Student: How can a binder grip a surface that mixes an exposed tryptophan and leucines with serines and charged side chains? The target is a helix-turn-helix transcriptional regulator from Brevundimonas.

Target: MTLAQHRAALGLSLEQCAVALGLSPSSKGWLSEIENGKRDASLRLALRIERWSGGAVSAASVCAELRAANDTPSRSEAA

Starting minibinder: SSEMVKALVDDVFRIAREKGISLEKAIERIIREGYGGSPKSFSKFLREKSDEVIEAAEERGADGKEFLEALLERARKEEEEEAKLLKELLS

Predicted starting complex, target first:
């Protein structure tokens, strides 16, 4: 599930979602770019999104450095 | 966009005023936790929009070049911190 899909399923605006994730309400433009793949999320935010979504949105889905690490064939700590 | 630059700079000044802290500490909050972009994407944005960041900061009474350098320095520090966190996660 993408971040955009999860946000939409919860009925949250970008601003509401930013606040729910502990971000500035003024960061909604940045969050829009993150959910559309145009901007990379920080590691801290990526981990928070995964935790906040109960694992529905993976940290690797929004963070290129984690995605690159997940390309390692023997990753076993996905939960 | 220039709207995103203005929003970022306005937020730094707003946080500094509301919390009674320095612009430097407000910048730290914004870069670390406030906007959620990766440090590298922050640095790229700031470099691409450097003239706009300087102008927005000067419109609000700050030394624009000094303000931009503080943002870039903090983003660089956050890049180092995230590299350490990633290494710990993969160990």

Tutor: It has to cover the greasy parts while giving polar groups partners to replace water. Every structure here, and every verdict on binding, is computed rather than measured.

Student: What does L85F do in the binder's fourth helix?

Tutor: Predicted affinity holds steady. Leucine touches the target's Leu43, and phenylalanine also reaches Arg44 and Leu47, without evident benefit. The starting sequence remains the working design.

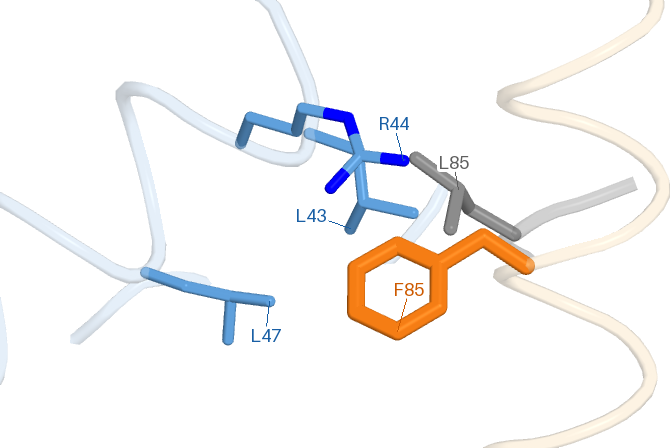
L85F beside target Leu43, Arg44 and Leu47, with the old side chain gray, the new one orange and the target blue. Here and below, any dashes link polar atoms that lie close in one sampled model; the discussion ignores those that don't recur across predictions.

Student: And R32Y, in the second helix?

Tutor: The mutant scores below the working design. Arginine lies against the target's Arg44 despite their like charges, while tyrosine finds no lasting partner. Binder Asp11 also loses its hydrogen bond to target Ser26. Those losses may outweigh any relief from repulsion.

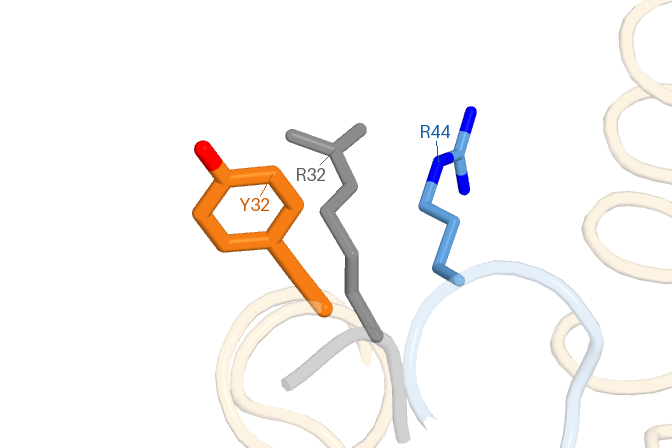
R32Y with target Arg44.

Student: What about D11N, in the first helix?

Tutor: It scores about level. Aspartate hydrogen-bonds to the target's Ser24 and Ser26, which asparagine only grazes. Binder Tyr35 gains a hydrogen bond to target Trp30, perhaps compensating.

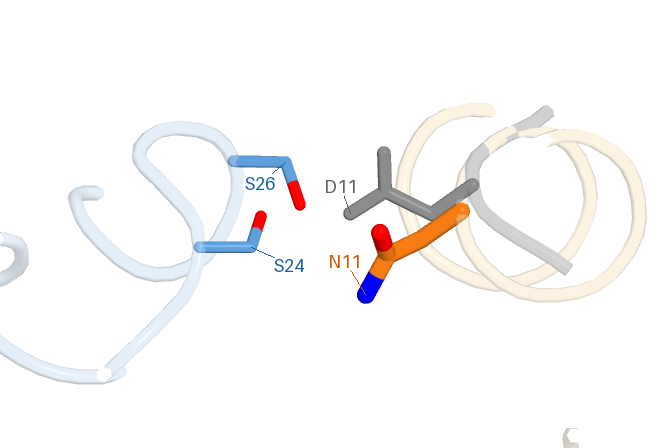
D11N with target Ser24 and Ser26.

Student: How does L89Q fare, near the binder's end?

Tutor: Predicted affinity is essentially unchanged. Leucine meets the target's Leu43 and Leu47, and glutamine keeps only Leu47, so this spot seems to tolerate some polarity.

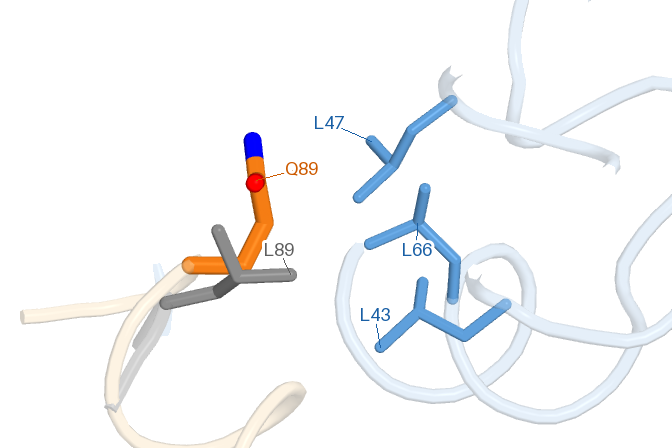
L89Q with target Leu43, Leu47 and Leu66.

Student: And G36Q, in the loop after the second helix?

Tutor: Another tie, so the working design stands. Glycine's backbone hydrogen bond to target Ser42 gives way to glutamine lying against Trp30. The binder shifts, gaining contacts with target Leu23, Ser24 and Ser26 while releasing Asp40, apparently an even trade.

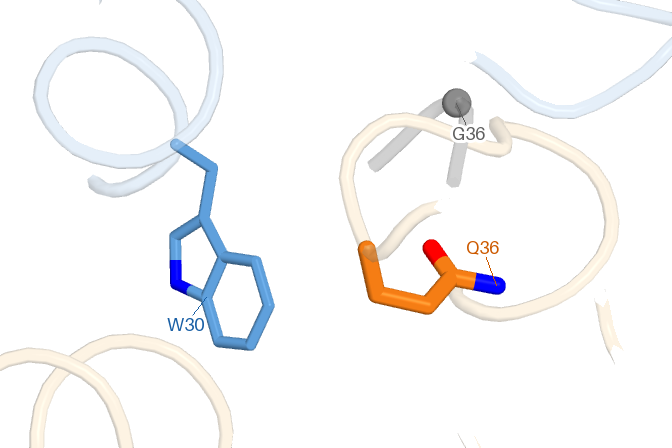
G36Q with target Trp30, the old binder laid onto the new pose.

Student: Next door, what does Y35E do?

Tutor: Predicted affinity rises, and this mutant becomes the working design. Tyrosine rests against the target's Ser24, Ser26, Ser27 and Trp30. Glutamate keeps the Trp30 contact and hydrogen-bonds to Ser27, plausibly because a carboxylate suits serine hydroxyls. The binder's Glu33 also gains a salt bridge and a backbone hydrogen bond to target Arg48, which may share the credit.

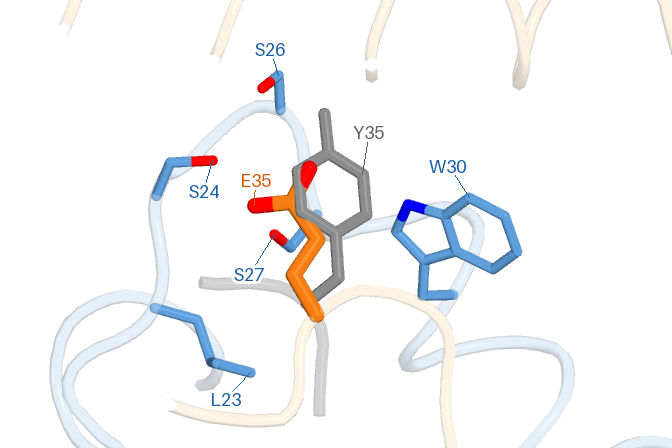
Y35E with target Leu23, Ser24, Ser26, Ser27 and Trp30.

Student: What if that glutamate then becomes valine, E35V?

Tutor: Predicted affinity falls sharply. Valine still touches target Trp30 but cannot hydrogen-bond to Ser27, and binder Glu33 lets go of Arg48. The loop gains backbone bonds to target Ser24 and Ser42, which seem a poor substitute.

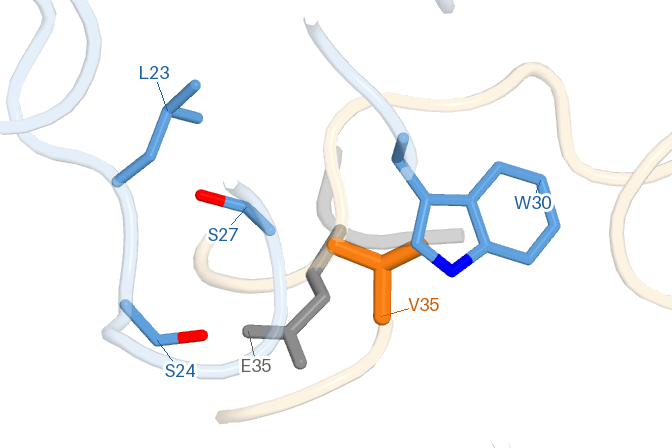
E35V with target Leu23, Ser24, Ser27 and Trp30.

Student: How about D11L?

Tutor: This scores below the working design. Leucine touches target Ser24 but gives up aspartate's hydrogen bonds to Ser24 and Ser26, and binder Glu35 slips off Trp30. Since asparagine is tolerated, polarity probably matters more here than charge.

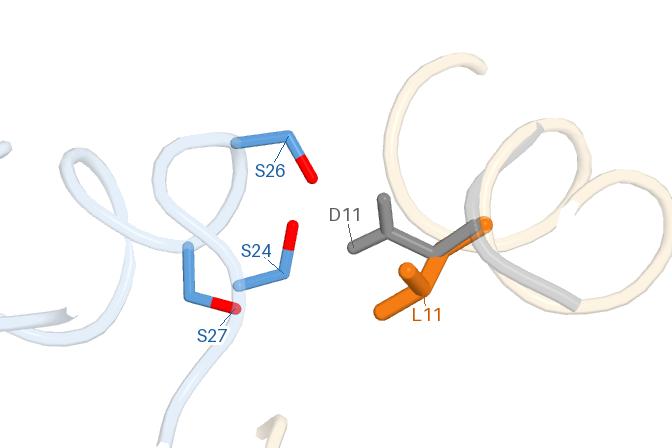
D11L with target Ser24, Ser26 and Ser27.

Student: And L85W?

Tutor: The prediction hardly moves. Like phenylalanine, tryptophan extends from target Leu43 to Arg44 and Leu47, though binder Glu78 loses its salt bridge to Arg44. Extra bulk seems to fit without helping, and leucine stays.

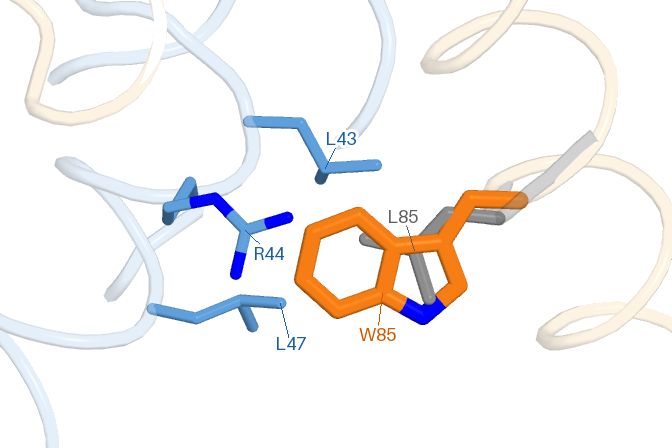
L85W with target Leu43, Arg44 and Leu47.

Student: What happens with G36D?

Tutor: It scores far below the working design. Glycine only brushes the target's Trp30 and Arg39, whereas aspartate presses against Trp30 and hydrogen-bonds to it. However, binder Glu35 loses Trp30, and binder Pro39 loses target Ser42. The new side chain may be displacing more useful contacts.

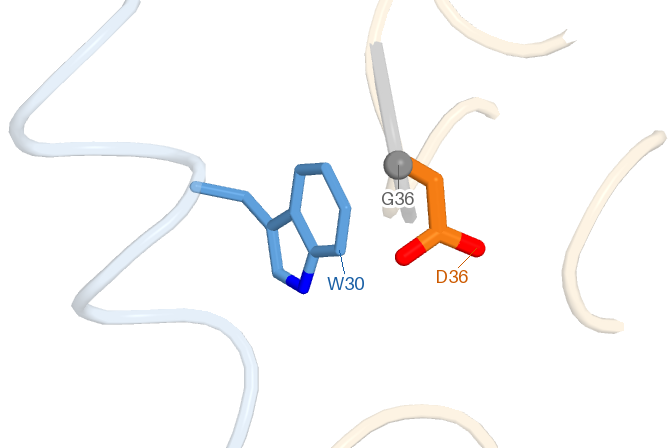
G36D with target Trp30.

Student: And F42K, in the third helix?

Tutor: Predicted affinity drops steeply. Both side chains touch target Trp30, but a flexible, charged lysine is probably a poorer cover for the indole than an aromatic ring. The hydrogen bond from binder Glu35 to target Ser27 also disappears.

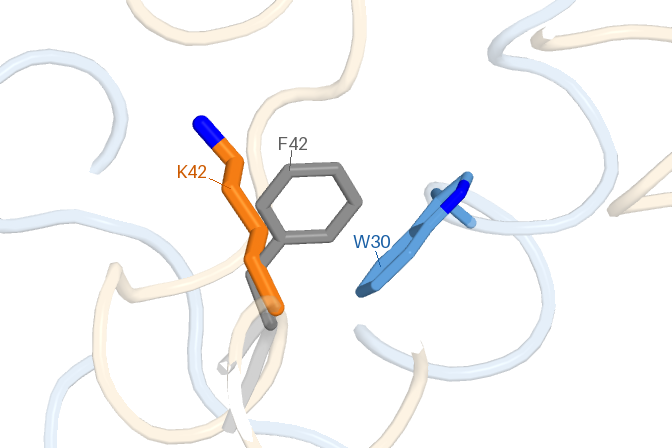
F42K with target Trp30.

Student: What about its neighbour, S41Q?

Tutor: It scores above the working design and takes its place, carrying Y35E along. Serine scarcely reaches the target's Arg39 and Asp40. The longer glutamine lies against both and hydrogen-bonds to Asp40's backbone, while binder Gly36 gains a backbone hydrogen bond to Arg39. Reach combined with an amide appears to suit this polar target loop.

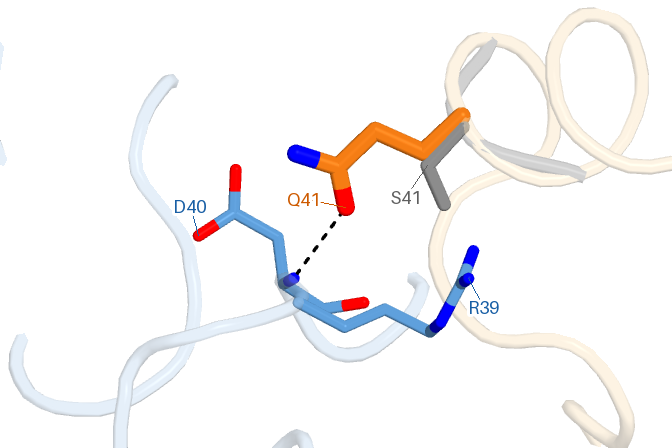
S41Q with target Arg39 and Asp40.

Student: With that in place, what does G36F do?

Tutor: Predicted affinity falls a long way. Phenylalanine meets target Trp30, but the backbone bond to Arg39 goes, and binder Glu35 again loses Trp30. Glutamine was tolerated here while position 35 was tyrosine, so the cost may depend on both the side chain and its neighbour.

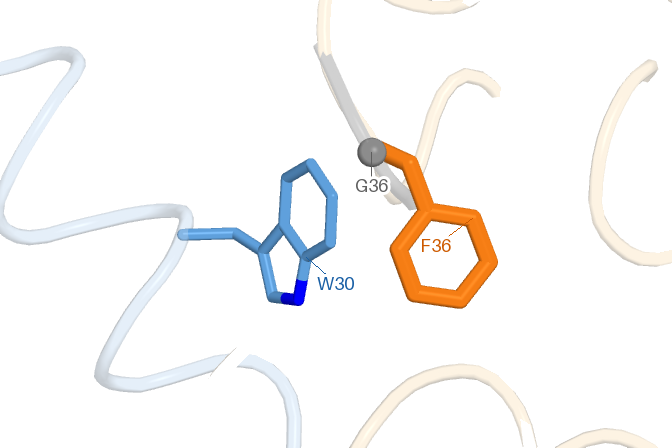
G36F with target Trp30.

Student: How does D11N behave in this working design?

Tutor: Predicted affinity is again much the same. Asparagine keeps the hydrogen bond to target Ser24 and drops the one to Ser26, so the charge looks dispensable. Aspartate stays.

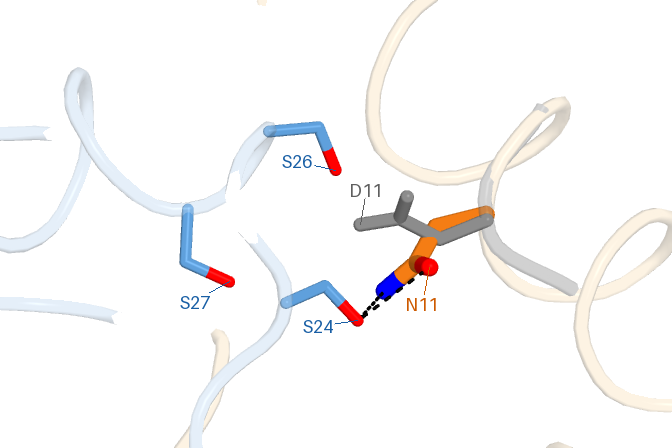
D11N with target Ser24, Ser26 and Ser27.

Student: And A7D, one turn earlier?

Tutor: The two score alike, so alanine is kept. It skims target Ser26, and aspartate makes firmer contact but forms no hydrogen bond there.

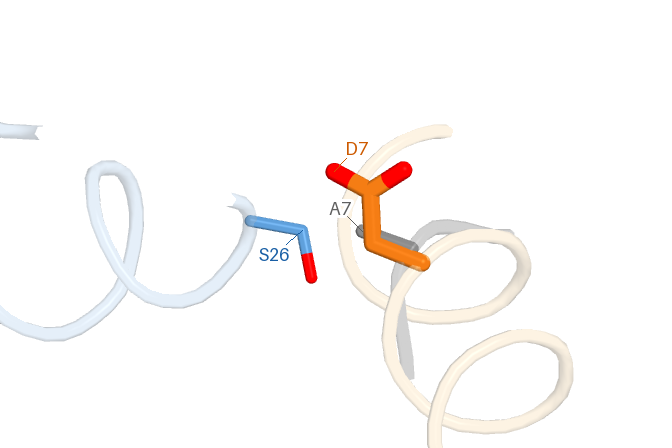
A7D with target Ser26.

Student: What does S2E do at the binder's tip?

Tutor: The mutant scores below the working design. Neither serine nor glutamate holds any contact with the target, so the contacts leave this unexplained.

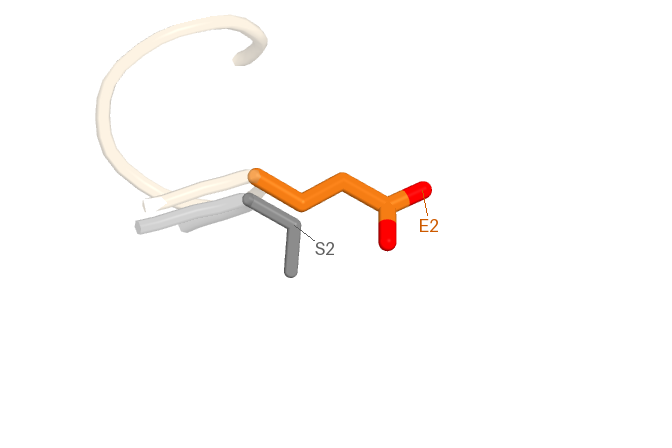
S2E, with no target residue close enough to draw.

Student: And G37Y, back in the loop?

Tutor: Predicted affinity falls heavily. Glycine sits lightly along the target's Arg39 to Ser42. Tyrosine touches Trp30 and Arg39, and hydrogen-bonds to Arg39 and the target's Glu33. Yet the binder's own Glu33 loses both links to target Arg48, and binder Gly36 trades its bond to Arg39 for one to Ser42. Fitting the ring probably forces a less favorable loop arrangement.

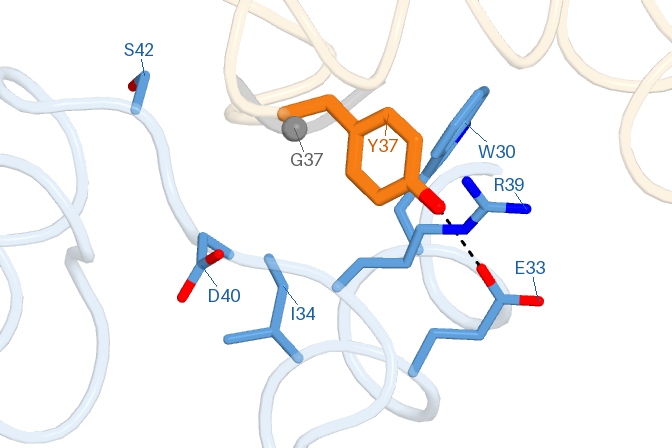
G37Y with target Trp30, Glu33, Ile34, Arg39, Asp40 and Ser42.

Student: Which design is best overall?

Tutor: The one carrying Y35E and S41Q. Its predicted affinity is far above the start's, and its interface is modelled with confidence.

Final design: SSEMVKALVDDVFRIAREKGISLEKAIERIIREGEGGSPKQFSKFLREKSDEVIEAAEERGADGKEFLEALLERARKEEEEEAKLLKELLS

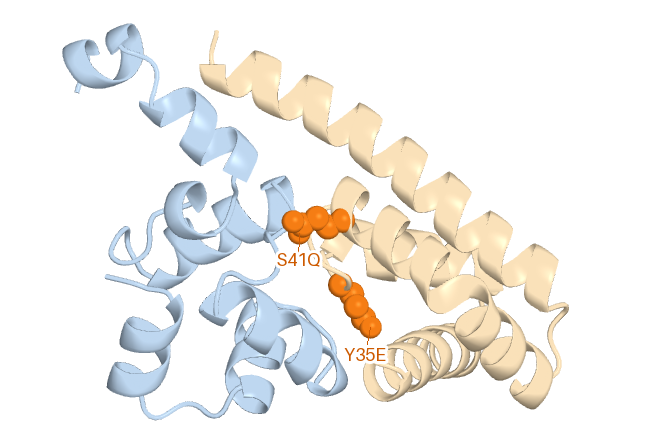
The final complex, with the target pale blue, the binder pale orange and the side chains that differ from the start as orange spheres.

Student: So what does this target want from a binder?

Tutor: The predictions favor hydrophobic cover for target Trp30, from binder Met4, Phe42 and Phe45, with polar partners around it. Those are glutamate at binder position 35 for target Ser27, aspartate or asparagine at 11 for the Ser24 region, and glutamine at 41 for Arg39 and Asp40.

Further along, binder Glu33 pairs with target Arg48, and Glu78 and Glu81 with Arg44, while Glu82 bonds to the target's backbone. Binder leucines 85, 86 and 89 cover target Leu43, although none of these acids or leucines is shown to be essential, and larger rings at 85 add nothing.

The predictions also favor keeping binder Ser2, Arg32 and the glycines at 36 and 37. They count against leucine at 11, valine at 35, lysine at 42, aspartate or phenylalanine at 36, and tyrosine at 37. Extra contacts seem to pay only when the surrounding network survives.